# Reshaping a minibinder against restriction endonuclease subunit S

The binder covers a mostly helical surface of restriction endonuclease subunit S from the Terrabacteria group, where leucines and other nonpolar side chains lie among charged ones. The target sequence may represent a single domain of the protein.

Target: MATITFQIPDELALRLDPLKDELPQILMLGLREVEANPSNGFSGLTQILEFIASLPSPEEILALRLSDVLQAEIDTLLEKNRTEGLTPIEQRLWQQYEFVEHLVRIAKAQALLKLSEVA

Starting binder, 91 residues: SDLPYVAHKANQDIDELFLFVHKAGKNPEKFSKKEREEYLERLFKYLKRLEELLAKARAAETEEEKEKIEEELKKLRKQINKLIKEIKKKL

Structure prediction before any mutation:
Amino acid sequence: MATITFQIPDELALRLDPLKDELPQILMLGLREVEANPSNGFSGLTQILEFIASLPSPEEILALRLSDVLQAEIDTLLEKNRTEGLTPIEQRLWQQYEFVEHLVRIAKAQALLKLSEVA
Amino acid sequence: SDLPYVAHKANQDIDELFLFVHKAGKNPEKFSKKEREEYLERLFKYLKRLEELLAKARAAETEEEKEKIEEELKKLRKQINKLIKEIKKKL
Repeated sequence: MATITFQIPDELALRLDPLKDELPQILMLGLREVEANPSNGFSGLTQILEFIASLPSPEEILALRLSDVLQAEIDTLLEKNRTEGLTPIEQRLWQQYEFVEHLVRIAKAQALLKLSEVA
Repeated sequence: SDLPYVAHKANQDIDELFLFVHKAGKNPEKFSKKEREEYLERLFKYLKRLEELLAKARAAETEEEKEKIEEELKKLRKQINKLIKEIKKKL
């Protein structure tokens, strides 16, 4: 058991007070988000990886779609690239997205082959 | 060049093609075995090409290389969408 003390804005303190019992879980989710997506743009990539790692059925794999939130985040990053270019952190996030999409394509190809063998 | 955007759109197109090839595979009353097998073969051909182009896009250093790859991706997108439309018409 450890104690960590730091100052936060009063508005945030008010929002967190009713959630005190959940605060360790909230911090854990935030840490996962920071570690997986150093920028704040691609919060959904870890969730996709966890889904694939759960060994879902072939039908579930074929139904996998990027959430509307993740698609909007991708669109925002693409627009920034057109106008300003990507920072090194944003370039790394884009590479993570590309890797996840590659895994999804491979998973869907294997799922479709399995379903075609049954038919 | 607009290479990252076109690559993203090509990813969306192949994702949709997976869906429609699967739907055709589940509908033997509307699609013959030969048709369903041909759709699978075309899908995997396009998928292999997409992976090749995306690997080239990651390695591209000059704007000329990026524009050439962008053009090839646009051609591939047309092929993918033509197959999607073909399947949709028979569903």

All structures here are computed models, and all binding outcomes are predictions drawn from them, not measurements.

Binder helix 1 runs from target L78 and R82, past R105 and K108, to L62 and L112. Binder helix 2 lies alongside, meeting target H102, R105 and the patch around L112. Each round makes swaps in the binder and compares the result with the parent, the best design so far.

## Round 1: E51→V and R58→Q

Q: What's the binding verdict on E51→V with R58→Q?

A: Unfavorable: predicted binding is far weaker. In helix 2, E51 hydrogen-bonds to target H102 and forms a salt bridge with R105. Short, uncharged valine can do neither. Position 58 only grazes target E98 before and after, so the lost glutamate is the likelier cause. The parent stays.

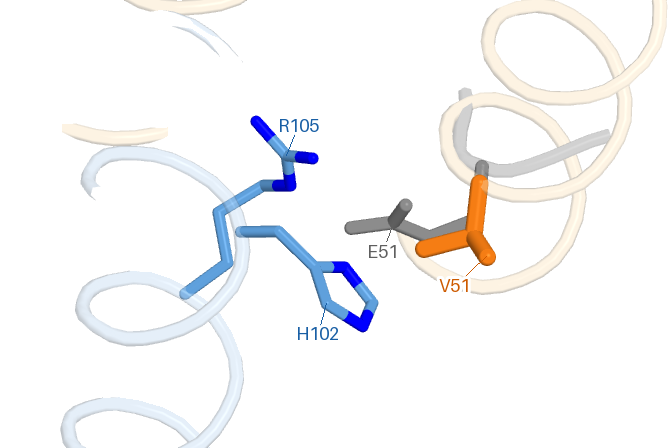
E51→V beside target H102 and R105, with the old side chain gray, the new one orange and target residues blue. Dashes in these pictures mark polar contacts in a single prediction; only those that persist from model to model count as bonds in the text.

## Round 2: D2→Q, D15→Q and L43→F

Q: Suppose D2→Q, D15→Q and L43→F were present. Would this be a poorer binder?

A: No, it is predicted to be about as good, and the parent stays. Loop residue 2 loses its salt bridge to target R82. Position 15 in helix 1 trades bridges to target R65 and K108 for hydrogen bonds to E101 and K108, while F43 in helix 2 settles against target L112. Gains may be offsetting losses.

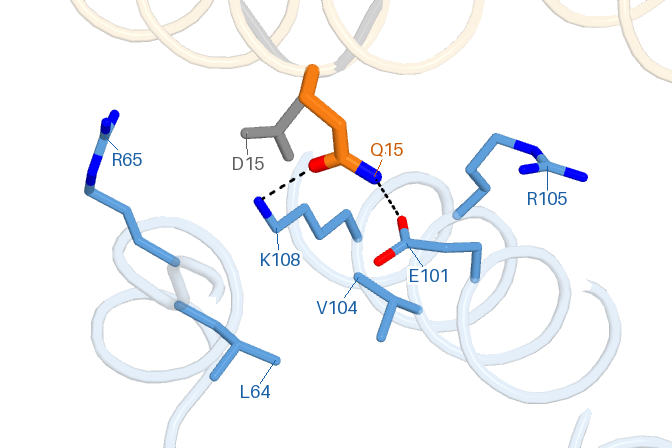
D15→Q with target R65, E101 and K108.

## Round 3: L19→I and L47→V

Q: Do L19→I and L47→V compromise binding relative to the parent?

A: No, the prediction matches the parent, which is kept. Position 19 in helix 1 stays at the fringe of target R65. In helix 2, V47 rests against target R105 as leucine does, so a smaller nonpolar group appears sufficient.

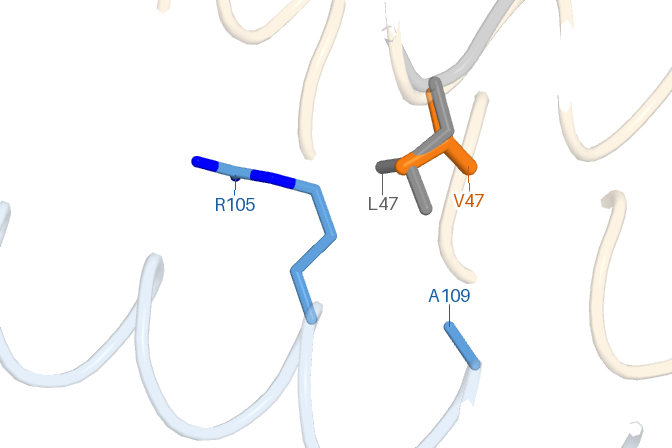
L47→V with target R105 and A109.

## Round 4: D15→F and R58→E

Q: How does binding fare with D15→F and R58→E?

A: Poorly: it is predicted to be far weaker. F15 lies against target V104, R105 and K108 but gives up the salt bridges to R65 and K108. E58 puts a negative charge near target E98. An ill-fitting ring, charge repulsion or both could be responsible. Neither swap is kept.

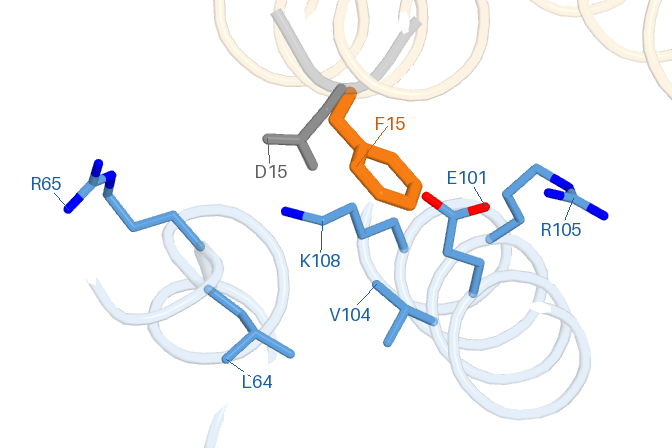
D15→F with target R65, V104, R105 and K108.

## Round 5: L43→R, F44→N and E51→Q

Q: Suppose helix 2 carried L43→R, F44→N and E51→Q. Would the binder be poorer?

A: Yes, much poorer by prediction, so the parent stays. R43 reaches target L112, but N44 abandons the phenylalanine's contacts with target A109 and L113, and binder L40 slips off L112. Q51 resembles glutamate in shape, yet lacks its charge and holds neither target H102 nor R105. Both the nonpolar and the polar losses plausibly contribute.

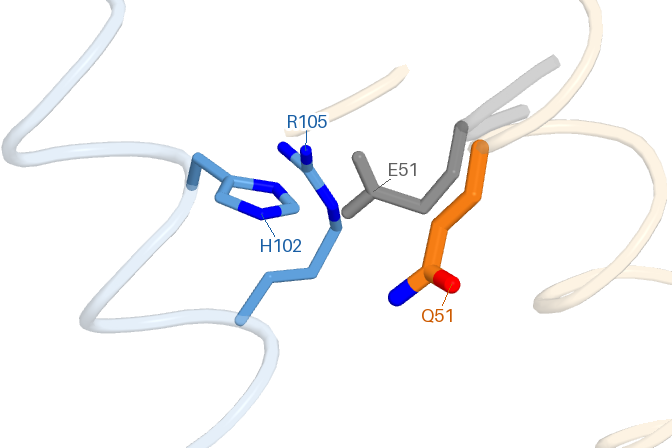
E51→Q with target H102 and R105.

## Round 6: N11→L and H22→I

Q: Do N11→L and H22→I compromise binding?

A: Yes, severely in the prediction, and both are discarded. In the parent's helix 1, N11 hydrogen-bonds to target R105 and H22 lies against target L62 and L115. Leucine cannot make that bond, and isoleucine is shaped quite unlike a flat ring. The variant cannot be placed reliably on the target, so its contacts cannot show which swap matters.

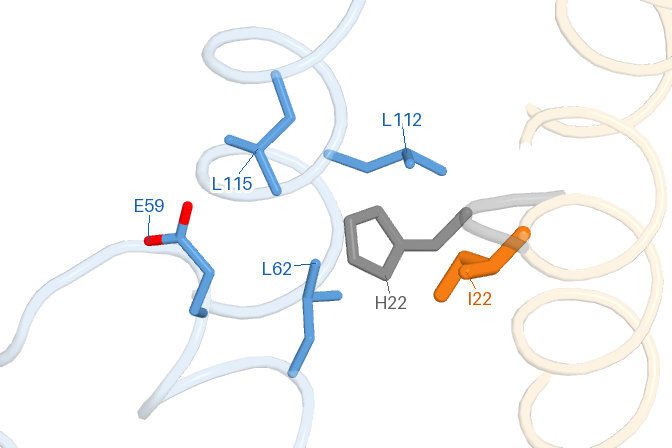
H22→I with target E59, L62, L112 and L115.

## Round 7: P4→M and L19→D

Q: What's the binding verdict on P4→M with L19→D?

A: Favorable: predicted binding is stronger. At the start of helix 1, proline only skims the target, whereas the longer methionine nestles among target L78, N81, L86 and W94. D19 turns a marginal contact with target R65 into a salt bridge. Both suit their surroundings, and they outweigh binder F18 losing contact with target L62, though their shares are unknown. This becomes the parent.

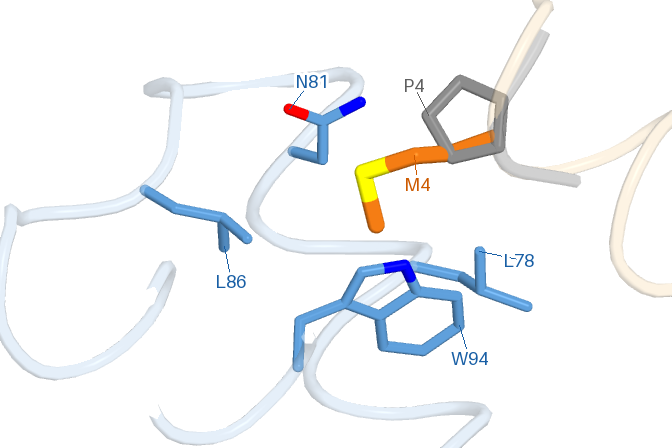
P4→M with target L78, N81, L86 and W94.

## Round 8: D15→M, K23→E and K85→D

Q: Suppose D15→M, K23→E and K85→D were present. Would this be a poorer binder?

A: No, it is predicted to be a better one. In this parent, D15 bridges only to target K108. Methionine gives that up to lie against target V104, R105 and K108, probably exploiting the nonpolar stems of the two basic residues. Positions 23 and 85, in helices 1 and 3, have no lasting target contact either way. M15 is the visible explanation, but the shift in overall charge could also count. All three carry forward into the new parent.

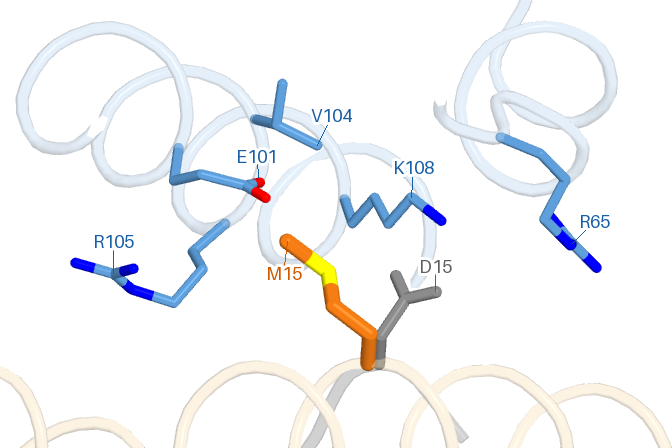
D15→M with target V104, R105 and K108.

## Round 9: I14→E and E51→L

Q: Do I14→E and E51→L compromise binding relative to the parent?

A: Yes, the predicted loss is large. I14 in helix 1 leans on target R105, but E14 finds no steady partner despite its complementary charge. L51 touches that arginine without the salt bridge or the bond to target H102. Loosening the hold on R105 from both helices probably explains the drop. The parent stays.

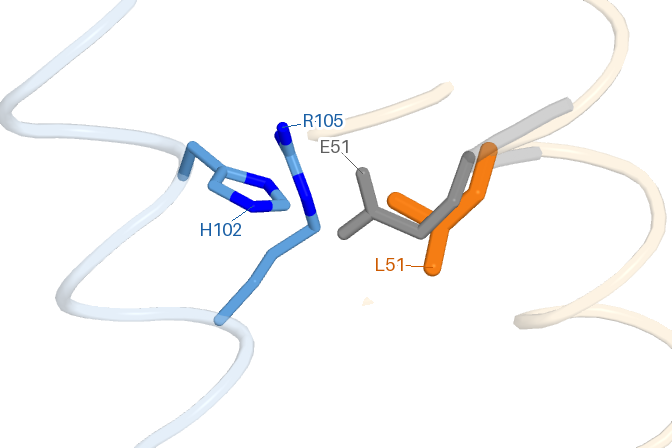
E51→L with target H102 and R105.

## Round 10: Y5→H and L54→F

Q: What's the verdict on Y5→H with L54→F?

A: Indifferent: predicted binding hardly changes. H5 in helix 1 keeps the tyrosine's contact with target R82 and adds a hydrogen bond. F54 in helix 2 meets target R105 more fully than leucine, while binder H8 loses contact with target W94. The added contacts bring no net benefit, and the parent stays.

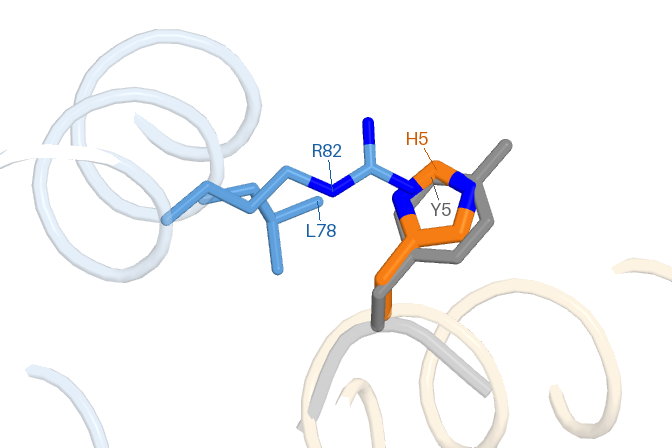
Y5→H with target L78 and R82.

## Round 11: D2→Q, F18→H and E51→L

Q: Suppose D2→Q, F18→H and E51→L were present. Would the binder be poorer?

A: Yes, far poorer by prediction, with no dependable bound arrangement. The parent, which stays, sets F18 of helix 1 against target K108, A109 and L112, a surface that should suit polar histidine less well. The swaps also remove the acids that pair with target R82 and R105. Since D2→Q is tolerated in round 2, suspicion falls mainly on the other two.

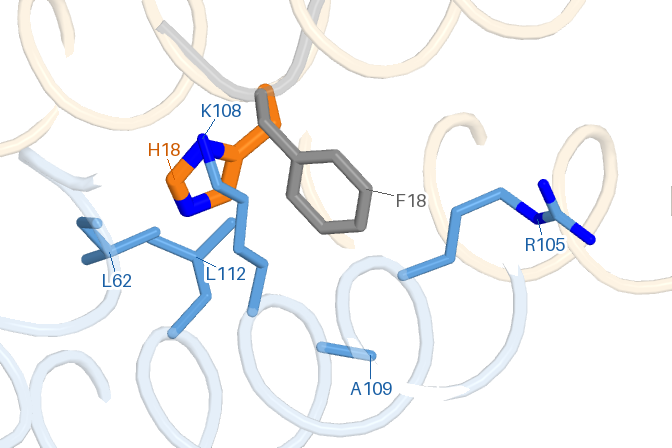
F18→H, with the variant laid onto the parent's pose, near target K108, A109 and L112.

## Round 12: F18→G, L47→A and E51→R

Q: Do F18→G, L47→A and E51→R compromise binding?

A: Yes, predicted binding is far weaker, and the variant has no trustworthy position on the target. Glycine removes the ring that covers target A109 and L112 and may loosen helix 1. Alanine offers target R105 less surface, and R51 replaces that arginine's acidic partner with a like charge. These effects cannot be separated, and no swap is kept.

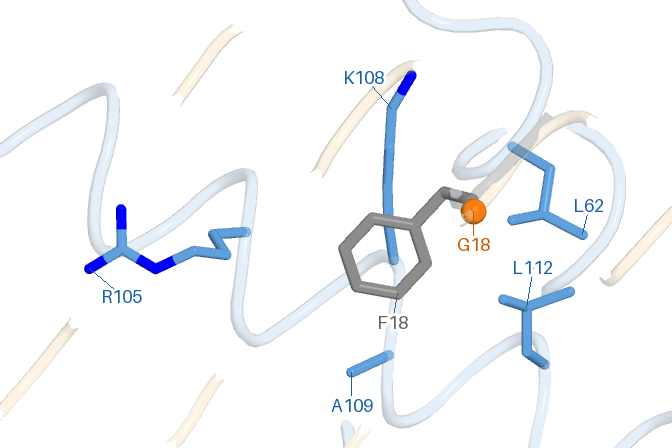
F18→G with target K108, A109 and L112.

## Round 13: D2→E and E51→R

Q: What's the binding verdict on D2→E with E51→R?

A: Unfavorable: predicted binding is weaker, and the parent stays. E2 preserves the salt bridge to target R82. R51 loses the bridge to target R105 and merely brushes H102. With the other swap so conservative, this is the clearest sign so far that position 51 needs its acid.

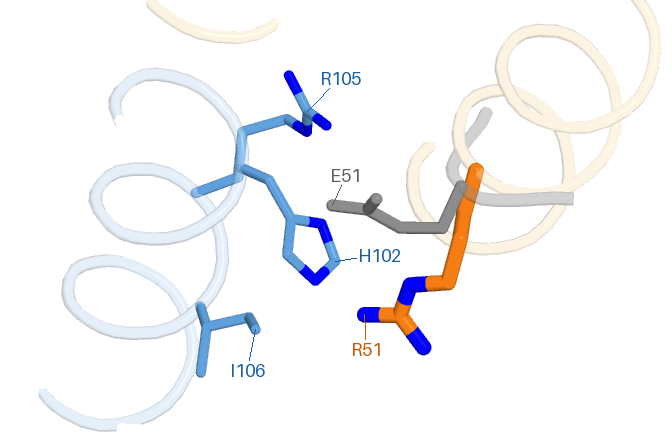
E51→R with target H102, R105 and I106.

## Round 14: K9→Q and K82→A

Q: Suppose K9→Q and K82→A were present. Would this be a poorer binder?

A: No, it is expected to be about as good. Neither position, in binder helices 1 and 3, holds the target before or after. Removing these two positive charges brings no evident gain, and the parent stays.

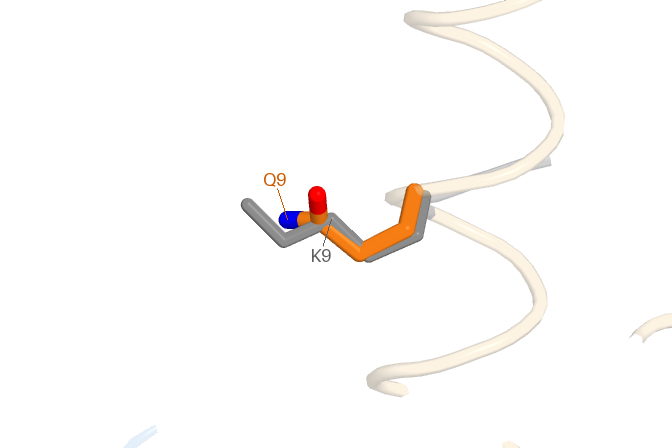
K9→Q, with no target residue close enough to be drawn.

## Round 15: V6→T and D85→E

Q: Do V6→T and D85→E compromise binding relative to the parent?

A: No, they match it in the prediction, and the parent is kept. Both are mild changes, in helices 1 and 3, at positions without steady target contact. As in round 14, binder N11 lies less snugly against target E101, at no apparent cost.

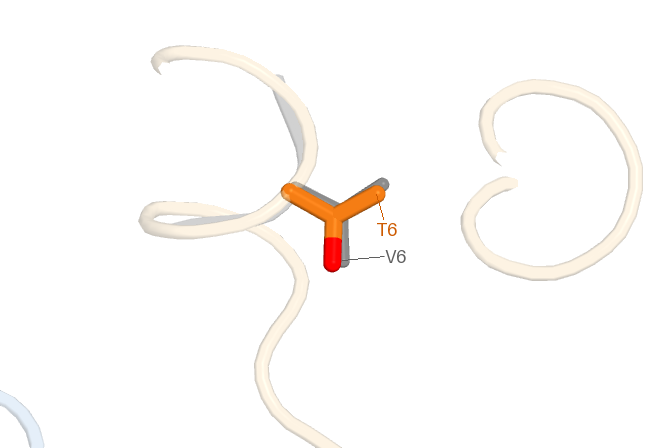
V6→T, with no target residue near enough to be shown.

## Round 16: M15→F and L47→H

Q: How does binding fare with M15→F and L47→H?

A: Unfavorably: it is predicted to weaken, so the parent stays. F15 still meets target V104, R105 and K108, and H47 still meets R105, but binder F18 loses contact with target L112. The rigid rings may fit less easily than the side chains they replace. Phenylalanine at 15 has now appeared in two losing variants, though never alone.

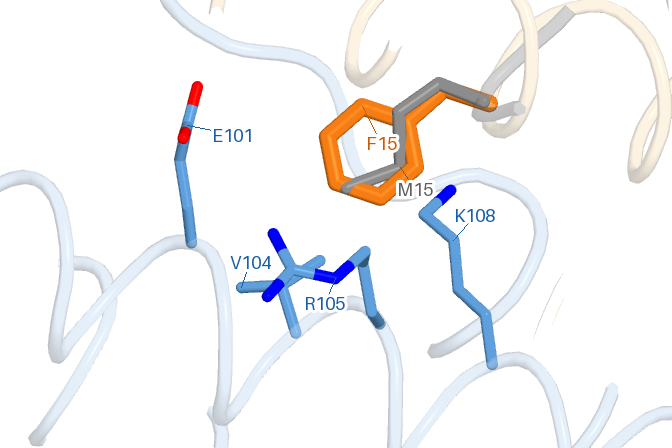
M15→F with target V104, R105 and K108.

## Round 17: D19→K and L43→S

Q: Suppose D19→K and L43→S were present. Would the binder be poorer?

A: Yes, it is predicted to be poorer, and the parent stays. Lysine cannot pair with target R65 as aspartate does, and it finds no other steady partner. Position 43 only skims target L112 either way, while binder H22 shifts from target L112 to L115. The lost salt bridge is the likeliest cause, although serine might also loosen helix 2.

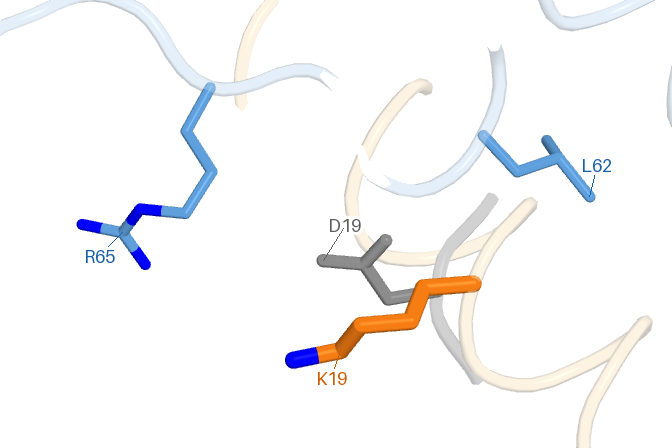
D19→K with target L62 and R65.

## Round 18: N11→Y and L43→F

Q: Do N11→Y and L43→F compromise binding?

A: Yes, greatly in the prediction. The parent's N11 hydrogen-bonds to target E101 and R105. Tyrosine touches both but bonds to neither, and binder I14 and L47 lose their hold on R105. F43 reaches target L112, as it does in the neutral round 2, which points to the bulk of Y11 as the likelier problem. The parent stays.

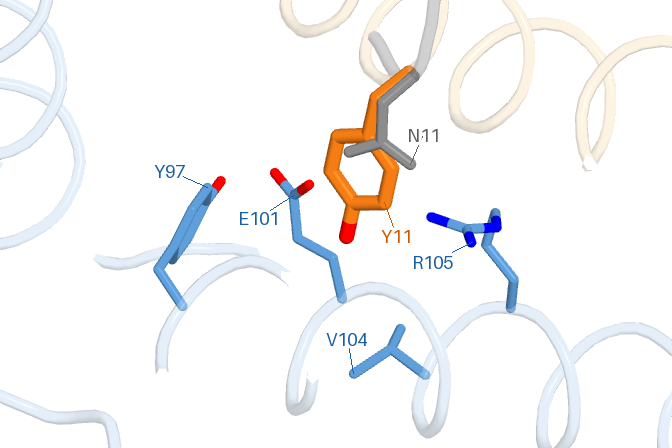
N11→Y with target Y97, E101, V104 and R105.

## The best design and what the target wants

The best design comes from round 8 and carries P4→M, D15→M, L19→D, K23→E and K85→D. It is predicted to bind better than the starting binder, with a confidently modelled interface.

Final binder: SDLMYVAHKANQDIMELFDFVHEAGKNPEKFSKKEREEYLERLFKYLKRLEELLAKARAAETEEEKEKIEEELKKLRKQINKLIDEIKKKL

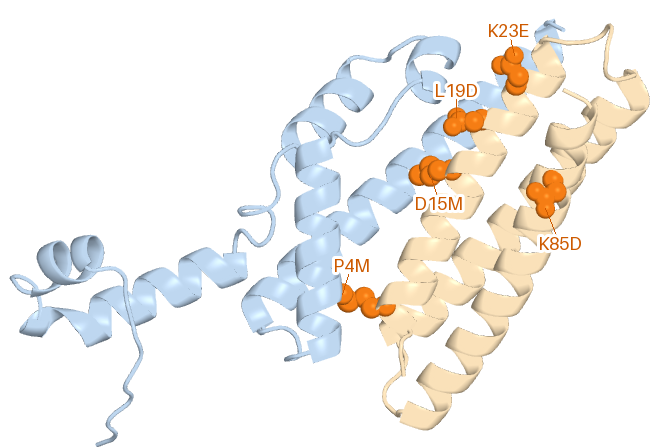
The whole final complex, with the target pale blue, the binder pale orange and side chains that differ from the start as orange spheres.

The predictions favor a binder that surrounds target R105. That means glutamate at 51, also bonded to target H102, a small hydrogen-bonding residue at 11, and aliphatic side chains at 14 and 47. Flexible methionine suits position 15, beside target V104 and K108.

On either side, they favor nonpolar cover. Binder F18 and F44, supported by V21, H22 and L40, cover the patch around target A109, L112 and L113. M4 and H8 occupy the region around target L78 and W94. An acid at 19 complements target R65, whereas the pairing of binder D2 with target R82 seems more dispensable.

The predictions argue against replacing E51, stripping the phenylalanines from 18 or 44, putting bulky residues at 11 or phenylalanine at 15, and placing like charges opposite target R65, E98 or R105. Because every round combines swaps, each of these preferences remains an inference.